The antibody Fv in this study covered a face of a DUF5655 domain-containing protein from Eubacteriales. Strands bearing aromatic, aliphatic and charged side chains made up the middle of this surface, with lysine-rich loops around them and a short stretch of helix at one edge.

The target sequence was: MMDTNGEIEQYLDKYSDEIREMFMEIRKTVVEAGLDRVEERMWAKLPSYYVNERFVRVIPFKDHINIEASTLVKFANDLTQYKITPKGMLQIYTSQQIPKEILALVFKETFFG

The starting Fv was: VH: EVQLQESGPSLVKPSQTLSLTCSVTGDSNDLDLFSWIRKFPGNKLEYMGYINDDNDALYHPSLKSRISITRDTSKNQHYLQLSSVTTEDTATYYCANYQLDYWGEGTLVTVSA VL: DIVLTQSPATLSVTPGDSVSLSCRASQSIGSALHWYQQKSHESPRLLIKYAKYPFSGIPSRFSGSGSGTDFTLSINSVETEDFGMYFCQQGQQGSLTFGGGTKLEIK

A model of the two together, with the target as the first chain:
């Protein structure tokens, strides 16, 4: 069970409601994929989610959210409408749908694969 | 394609402040996180710090008292200031994005009397 | 801080040789270890991310392995364009850190 909310909520105050809603939906997907073993930390001032030494980062911006997960590249063929950076950072803009089903697979693979 | 270019003086005297500029061109992703790295003589790399899209910076603890990283989003530029330099700060300085996928060409700064 | 120790410091080879470069972390970092190449007068280039995943466009002769504290970059049949410095880097926690580097040079 993740045990932080006030720190993340304060961190999110500077973002639009739309970004905050997207962030909270992605965060829920991360926590569910981690089977209540997820620890939420602010690493380098970036929201980070750990199961032991395995991690996912969810990084909000003014008009998109970046997701860092080591196994994103394995799922690139399922994410062709999204931009993925060289090191495996997925970018989801506010104009796009969140690919929750694919993300759940990515997060499970990152945490436990 | 993103291109990064460092600029600034190549020679700085001890006790002065080193000031460098990183200019970003090509891909206009001005919402990225940006880092500064240096390579010492002898090929040792040191991660110095980064800055996010909201002027919130994180610094390597060994540099925290002397370093400032700032940005001007309207110019697509980031700045490094390192105060009270010594000959030990002689290095090639690079700017890069947060994940270190894209690096500038690097600029050699020599600290010498 | 997590210390990354690379060995050997210098590796002298003939083109066509196969080599392995070592990176050891002072504590477990899972698979959060990345490999970079830096040729003379160039900036570092990402080769392998997360211990074992080659970046797009990297020749197949490069591969990575390891987890926890011990990591290896392998180059099968070294080509003349491969000579230069190789660095490992971690961003799992704490400050981002680099290894001391391995110089791959022509014998």
């Amino acid at each position: 069970m993740m045990d932080t909310n006030g720190e993340i909520e304060q961190y999110l105050d500077k973002y639009s409601d739309e970004i905050r809603e997207m962030f909270m939906e992605i965060r829920k997907t991360v926590v569910e994929a981690g089977l209540d073993r997820v620890e939420e930390r602010m690493w380098a001032k970036l929201p980070s989610y750990y199961v032991n030494e395995r991690f996912v980062r969810v990084i909000p911006f003014k008009d998109h959210i970046n997701i860092e997960a080591s196994t994103l590249v394995k799922f690139a063929n399922d994410l062709t409408q999204y931009k993925i950076t060289p090191k495996g950072m997925l970018q989801i803009y506010t104009s796009q749908q969140i690919p929750k089903e694919i993300l759940a697979l990515v997060f499970k693979e990152t945490f436990f694969g | 394609e993103v291109q990064l270019q460092e600029s600034g003086p190549s020679l700085v005297k001890p006790s002065q402040t080193l000031s460098l500029t990183c200019s970003v061109t090509g891909d206009s992703n001005d919402l990225d996180l940006f880092s500064w790295i240096r390579k010492f003589p002898g090929n040792k790399l040191e991660y110095m710090g980064y800055i996010n899209d909201d002027n919130d910076a994180l610094y390597h603890p060994s540099l925290k008292s002397r370093i400032s990283i700032t940005r001007d989003t309207s110019k697509n530029q980031h700045y490094l200031q390192l105060s009270s330099v010594t000959t030990e700060d002689t290095a090639t300085y690079y700017c890069a994005n947060y994940q270190l996928d894209y690096w500038g060409e690097g600029t050699l700064v020599t600290v010498s009397a | 801080d997590i210390v990354l120790t690379q060995s050997p410091a210098t590796l002298s080879v003939t083109p066509g040789d196969s080599v392995s470069l070592s990176c050891r972390a002072s504590q477990s970092i899972g698979s959060a270890l990345h490999w970079y190449q830096q040729k003379s007068h160039e900036s570092p280039r990402l080769l392998i991310k997360y211990a074992k995943y080659p970046f797009s466009g990297i020749p197949s002769r490069f591969s990575g392995s390891g987890s926890g504290t011990d990591f290896t970059l392998s180059i099968n049949s070294v080509e003349t364009e491969d000579f230069g410095m190789y660095f490992c880097q971690q961003g799992q926690q704490g400050s981002l850190t680099f290894g001391g580097g391995t110089k791959l040079e022509i014998k």

All structures were computed, and each verdict reflects a prediction about the interface rather than a measured affinity. Heavy-chain residues carry the prefix H:, light-chain residues L:, and target residues none. Numbering runs sequentially along each chain rather than following an antibody scheme.

In the starting model, H:Y98 lay against W43, L46 and M89 and hydrogen-bonded to E68. Residues from both chains surrounded K87, CDR-L3 offered its backbone to W43, Y50 and R57, and heavy-chain aspartates paired with K14, K45 and K83. Each candidate carried one mutation, chosen by a script, and was compared with the incumbent, the best design up to that point.

With H:D101W, in CDR-H3, predicted binding was far weaker. The aspartate had rested against P86, whereas the tryptophan candidate could not be placed reliably on the target. There were therefore no new contacts to interpret, although a bulky indole may have been hard to accommodate beside the loop bearing P86 and K87.

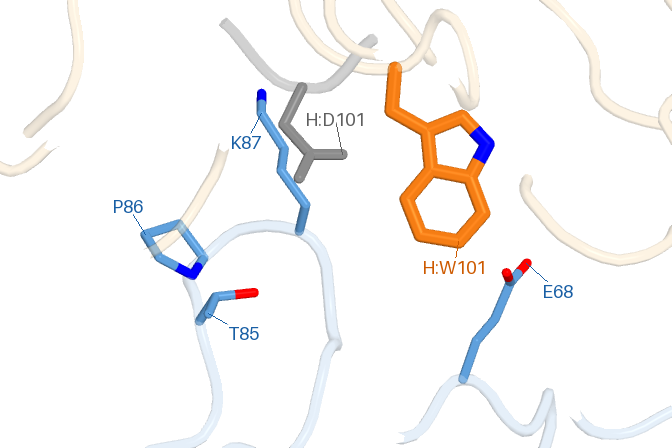
The H:D101W site with E68, T85, P86 and K87, showing the old side chain in gray, the new one in orange and target residues in blue. Only one of the repeated predictions is pictured each time, with dashes for its possible hydrogen bonds; the text goes by what most predictions agree on, which may be fewer bonds.

L:Y50E, in CDR-L2, was expected to reduce affinity. The tyrosine had hydrogen-bonded to E68 and leaned on S70. Glutamate kept the S70 contact but not the bond, and elsewhere L:A32 parted from F55 and L:L96 from W43. A carboxylate, normally unable to donate a hydrogen bond, was probably a poor neighbor for the acidic E68.

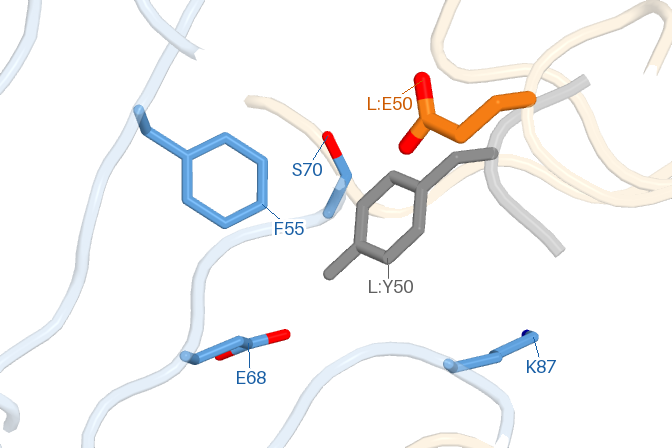
L:Y50E with F55, E68, S70 and K87.

The H:L58Y candidate was expected to be a stronger binder and became the incumbent. This CDR-H2 position touched A44 both before and after the mutation, so the gain did not come from an evident new partner. The broad, flat ring may simply have covered the target loop better than leucine had.

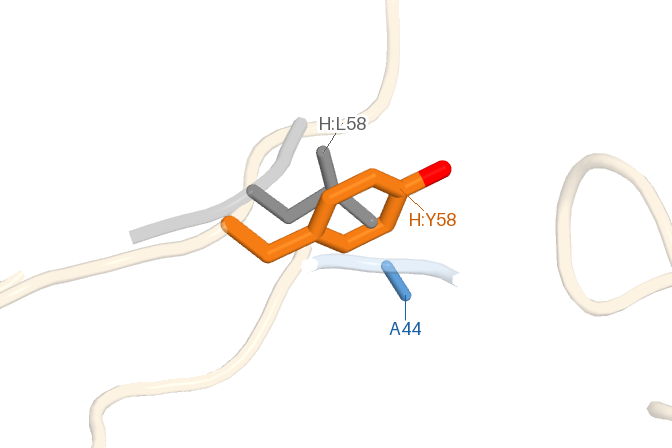
H:L58Y beside A44.

H:L100I left predicted binding about the same and was not kept. The CDR-H3 leucine had only grazed K87, and isoleucine made no lasting contact with the target. Exchanging hydrophobic isomers at so marginal a position apparently mattered little.

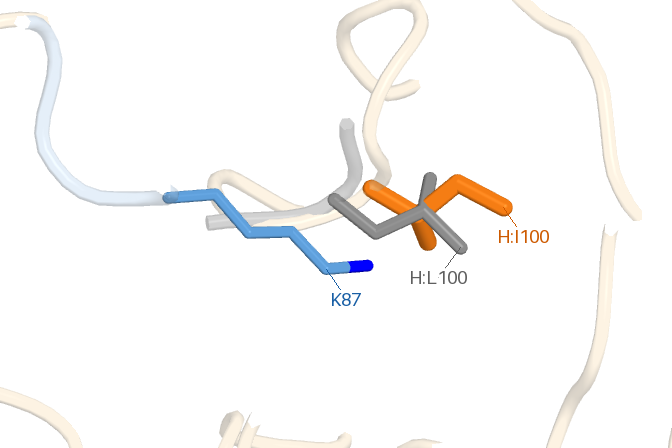
H:L100I near K87.

L:Q92S, in CDR-L3, was predicted to stabilize the complex, and it joined H:L58Y in the incumbent. Serine preserved the backbone hydrogen bonds to Y50 and R57 and the contact with F55, while giving up glutamine's bond to the backbone of E53. Elsewhere, L:S28 settled against E53 and L:Y53 against K74. The useful bonds here seemed to belong to the binder's main chain, and a smaller side chain may have let the neighboring loops sit closer.

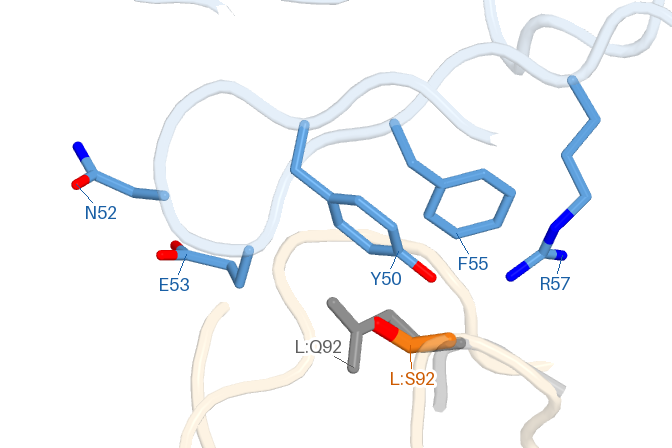
L:Q92S with Y50, N52, E53, F55 and R57.

In the same loop, L:G94P came out far behind in the prediction. Glycine had made a backbone hydrogen bond to W43, whereas proline merely lay against that residue. L:S92 picked up a backbone bond to W43 and L:L96 also touched it, but L:S92 lost its hold on F55 and R57, and H:Q99 its bond to T85. Proline lacks an amide hydrogen and restricts the backbone, so it plausibly reshaped a loop that depended on main-chain bonding.

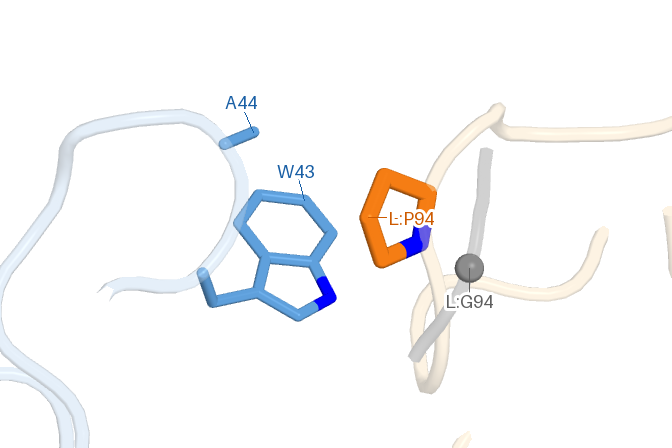
L:G94P beside W43 and A44.

Predicted binding was weaker with L:G91I, also in CDR-L3. Isoleucine retained glycine's backbone bond to R57 and added contacts with W43 and F55, while L:H34, L:Y50 and L:L96 gained contacts with K87, E68 and W43, respectively. CDR-H3, however, lost the bonds from H:Y98 to E68 and H:Q99 to T85, along with the contact between H:D101 and K87. The added bulk seemed to improve local packing at the heavy chain's expense.

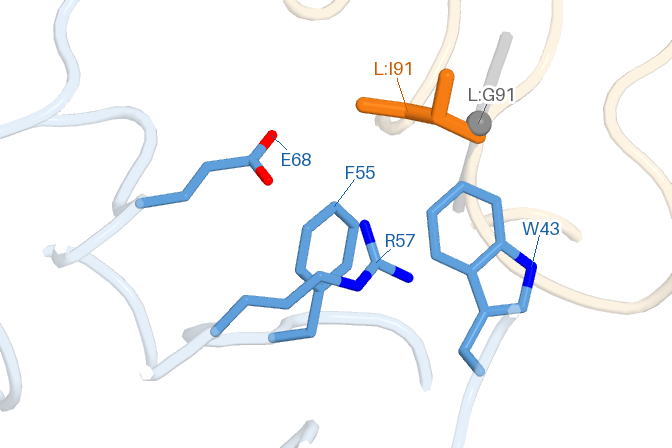
L:G91I among W43, F55, R57 and E68.

The CDR-H1 mutation H:L31T was predicted to destabilize the complex. Although the leucine had touched H64 in the starting model, it had no persistent target contact in the incumbent, and threonine had none either. The contacts did not explain the decline.

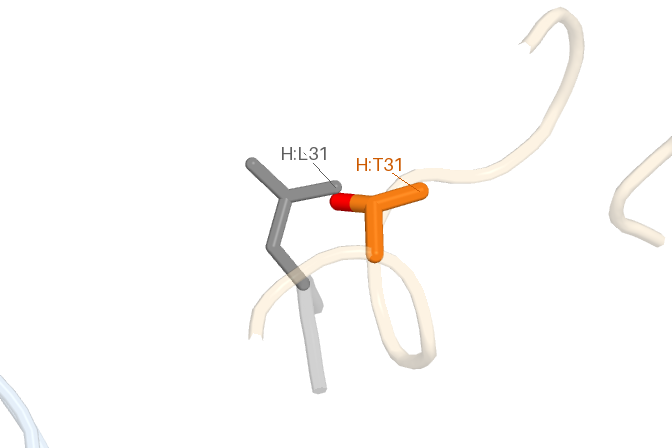
H:L31T, with no target residue close enough to be drawn.

H:Y98W finished roughly level with the incumbent in the prediction and was set aside. Tryptophan maintained this CDR-H3 position's contacts with W43 and L46, but not the contact with M89 or the hydrogen bond to E68. H:D101 also came away from K87, and L:Y53 from K74. The larger aromatic surface may have offset these losses.

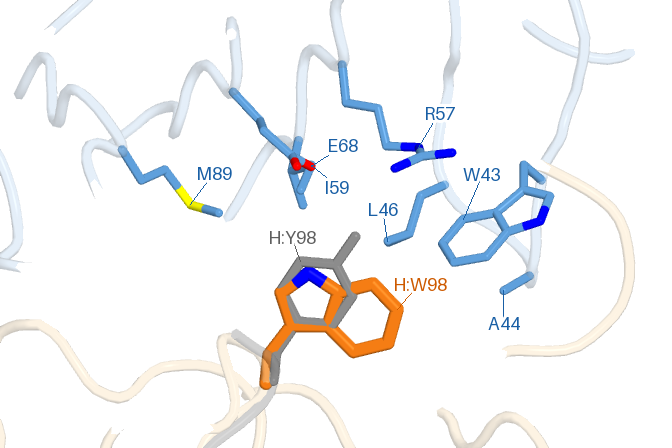
H:Y98W with W43, L46, I59, E68 and M89.

L:G94S was expected to make a weaker binder. Serine preserved glycine's backbone bond to W43, yet L:S92 lost touch with F55, H:D101 shifted from K87 to P86, and L:Q89 gained a bond to K87. Since both serine and proline cost the F55 contact, this part of CDR-L3 probably relied on the small size or conformational freedom of glycine.

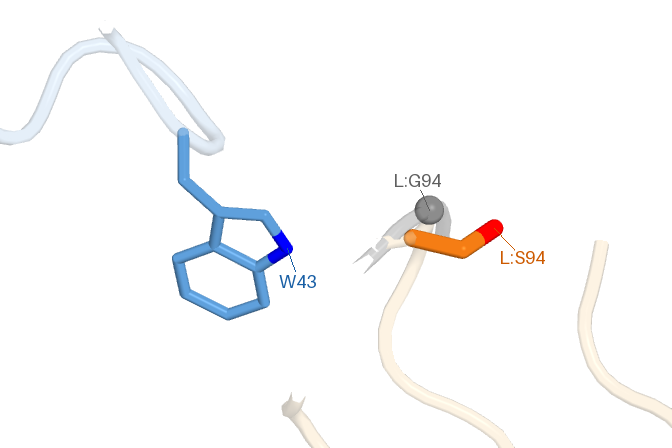
L:G94S next to W43.

For H:L31N, predicted affinity was essentially unchanged, and the incumbent stayed. Asparagine reached H64, where leucine had no stable contact, but brought no evident benefit. Its neutrality suggested that polarity alone had not been the trouble with threonine, whose branching close to the backbone might have suited the loop less well.

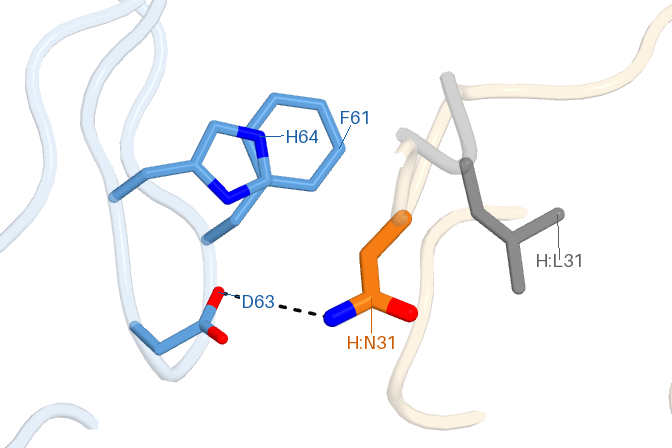
H:L31N with F61, D63 and H64.

L:G30Q, in CDR-L1, came out behind in the prediction. Glycine had only brushed E53, whereas glutamine lay against E53 and R54. L:Q93 also met Y50, but L:Y53 lost K74. The added contacts did not account for the decline, which might have reflected a loop that favored glycine or a small shift of the light chain.

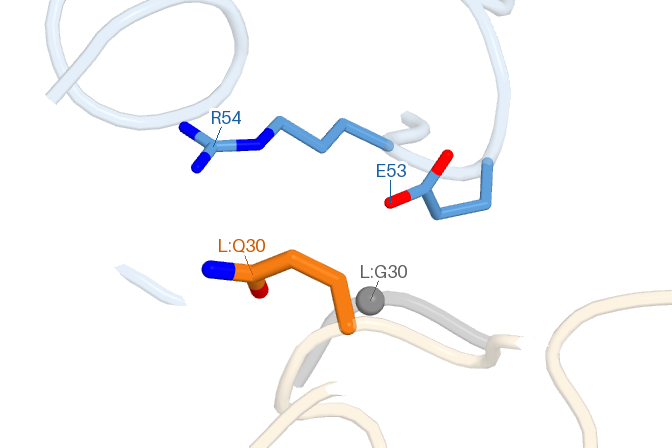
L:G30Q beside E53 and R54.

H:D30Y, in CDR-H1, was expected to reduce affinity. The aspartate had lain against K83 and formed a salt bridge with it. Tyrosine touched K83 and T85 but could not supply the charge, and L:S92 gained a bond to the backbone of E53. Charge pairing appeared to be worth more here than wider coverage by a ring.

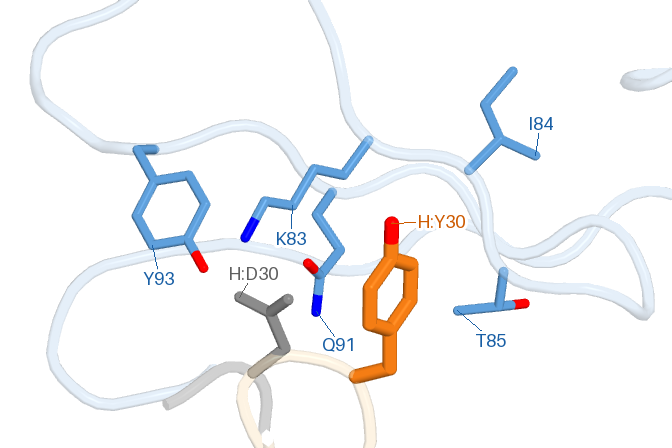
H:D30Y with K83, T85, Q91 and Y93.

The same exchange in CDR-H2, H:D53Y, made no clear difference to predicted binding and was not adopted. Aspartate had touched F61 and hydrogen-bonded to the backbone of K62. Tyrosine gave up that bond but spread across Y15, F61 and K62, while H:D54 gained a salt bridge with K14. Unlike H:D30, this aspartate had no salt bridge to lose, and the gains and losses seemed to balance.

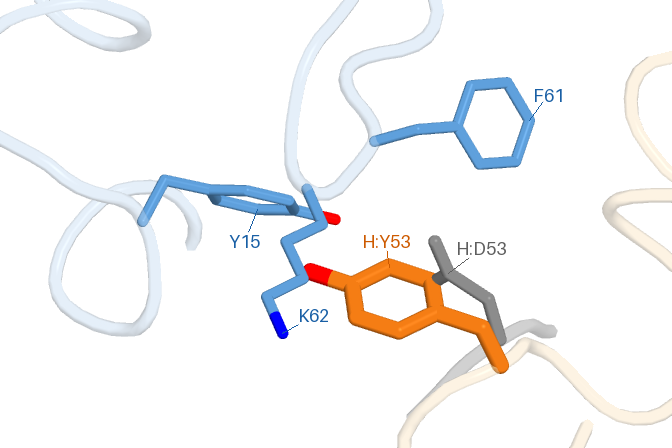
H:D53Y with Y15, F61 and K62.

L:S92E was predicted to destabilize the complex severely. Glutamate kept serine's backbone bond to Y50 and contact with F55, but lost the bond to R57 and pressed against E53. H:Y98 also lost its bond to E68. A longer, negatively charged side chain beside the acidic E53 probably pushed CDR-L3 out of position.

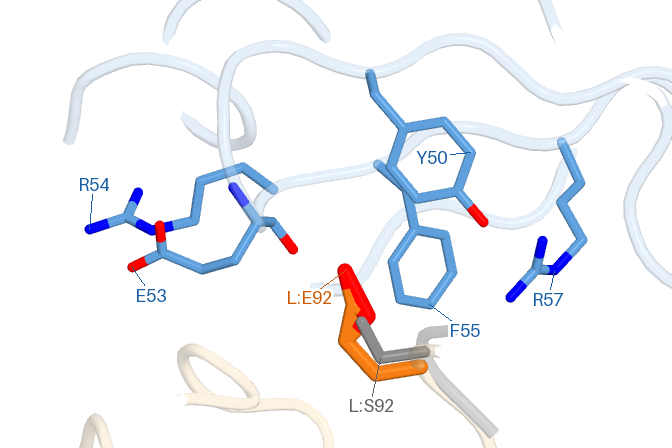
L:S92E with Y50, E53, R54, F55 and R57.

Predicted binding was weaker with L:Y50I. Isoleucine still touched S70 but could not reproduce tyrosine's hydrogen bond to E68. Contacts between H:D101 and the K87 backbone, H:Y102 and P86, and L:Y53 and K74 disappeared as well. With both an acidic and an aliphatic replacement falling short, the position seemed to favor tyrosine's ring, its hydroxyl or both.

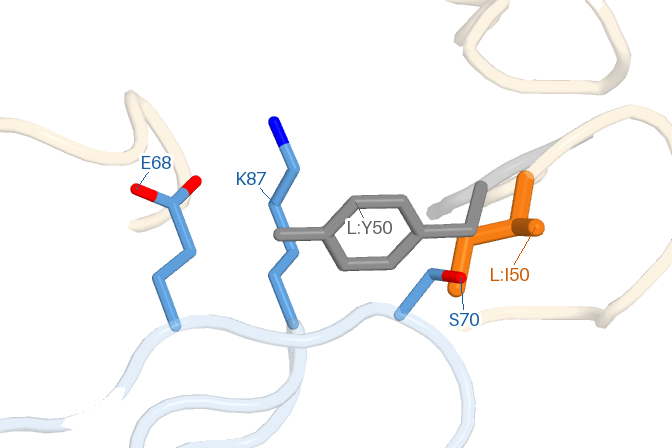
L:Y50I with E68, S70 and K87.

The L:S92R candidate was expected to be a much weaker binder. Arginine retained serine's backbone bonds and F55 contact, added packing against Y50 and E53, and bonded to the backbones of N52 and E53. Elsewhere, H:D27 paired with K83, L:K49 touched P86 and L:Y50 touched K87. The arginine also brought its positive charge close to R41, however, and repulsion may have outweighed these gains. Taken with glutamine and glutamate, it pointed to a site suited to a small, uncharged residue.

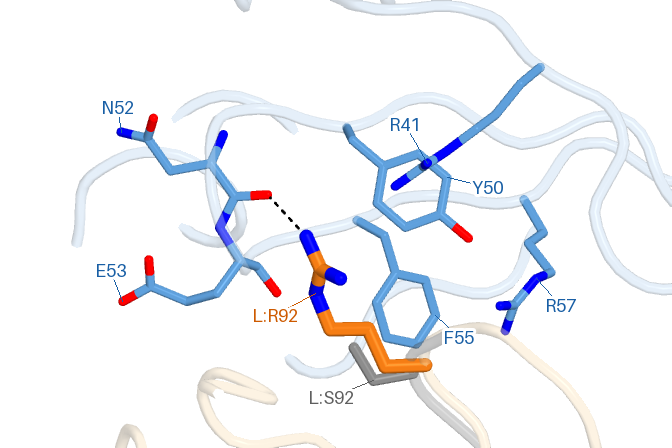
L:S92R with R41, Y50, N52, E53, F55 and R57.

H:Y102I, in CDR-H3, was expected to enhance affinity and was carried forward. Tyrosine had rested on P86, whereas isoleucine had no sustained target contact. H:D101 lost its packing and hydrogen bond with K87, while H:Y98 gained packing against E68. The contacts offered no clear explanation, though removing the ring may have let the loop seat H:Y98 better.

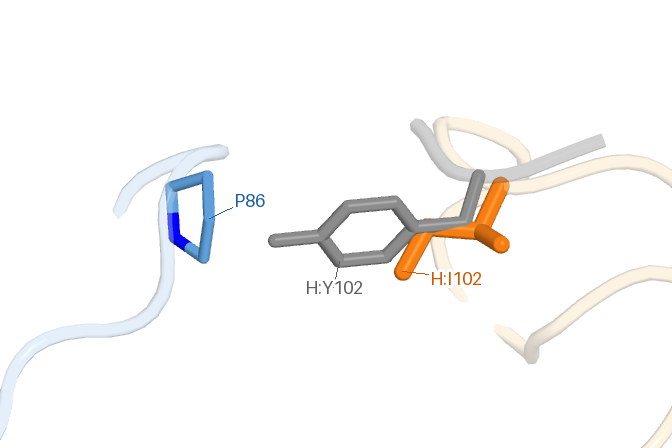
H:Y102I near P86.

The best design overall combined H:L58Y, L:Q92S and H:Y102I. Its interface was modelled with confidence, and its predicted binding was far stronger than that of the starting Fv.

Its sequence was: VH: EVQLQESGPSLVKPSQTLSLTCSVTGDSNDLDLFSWIRKFPGNKLEYMGYINDDNDAYYHPSLKSRISITRDTSKNQHYLQLSSVTTEDTATYYCANYQLDIWGEGTLVTVSA VL: DIVLTQSPATLSVTPGDSVSLSCRASQSIGSALHWYQQKSHESPRLLIKYAKYPFSGIPSRFSGSGSGTDFTLSINSVETEDFGMYFCQQGSQGSLTFGGGTKLEIK

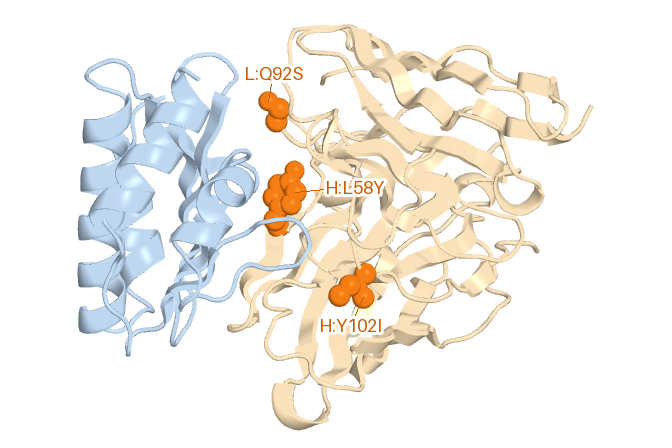
The final complex, with the target in pale blue, the binder in pale orange and the side chains that differ from the start as orange spheres.

The predictions favored a binder that covered the central hydrophobic patch with an aromatic side chain. In the final model, H:Y98 spanned W43, L46, I59 and M89 and bonded to E68, and tryptophan had served about as well. Beside it, H:L33 covered L46 and F61, and H:Y58 lay over A44 and K45. H:Q99, L:H34, L:L46, L:K49 and L:F55 enclosed K87, although no candidate varied them. Tyrosine was preferred at L:50, next to S70, even though its bond to E68 was absent from the final model.

Where CDR-L3 met W43, Y50, F55 and R57, the models favored backbone hydrogen bonds and minimal side chains: glycine at L:91 and L:94, and serine at L:92. Glycine also fared better than glutamine at L:30. The lysines at the rim were matched by acids, with H:D30 facing K83 and the untested H:D56 facing K14 and K45. Isoleucine was preferred to tyrosine at H:102 despite making no steady contact.

The changes most strongly disfavored were tryptophan at H:101, proline at L:94 and a long side chain of either charge at L:92. Additional contacts were no guarantee of stronger predicted binding, particularly when they came with a nearby like charge, a lost salt bridge or broken hydrogen bonds elsewhere.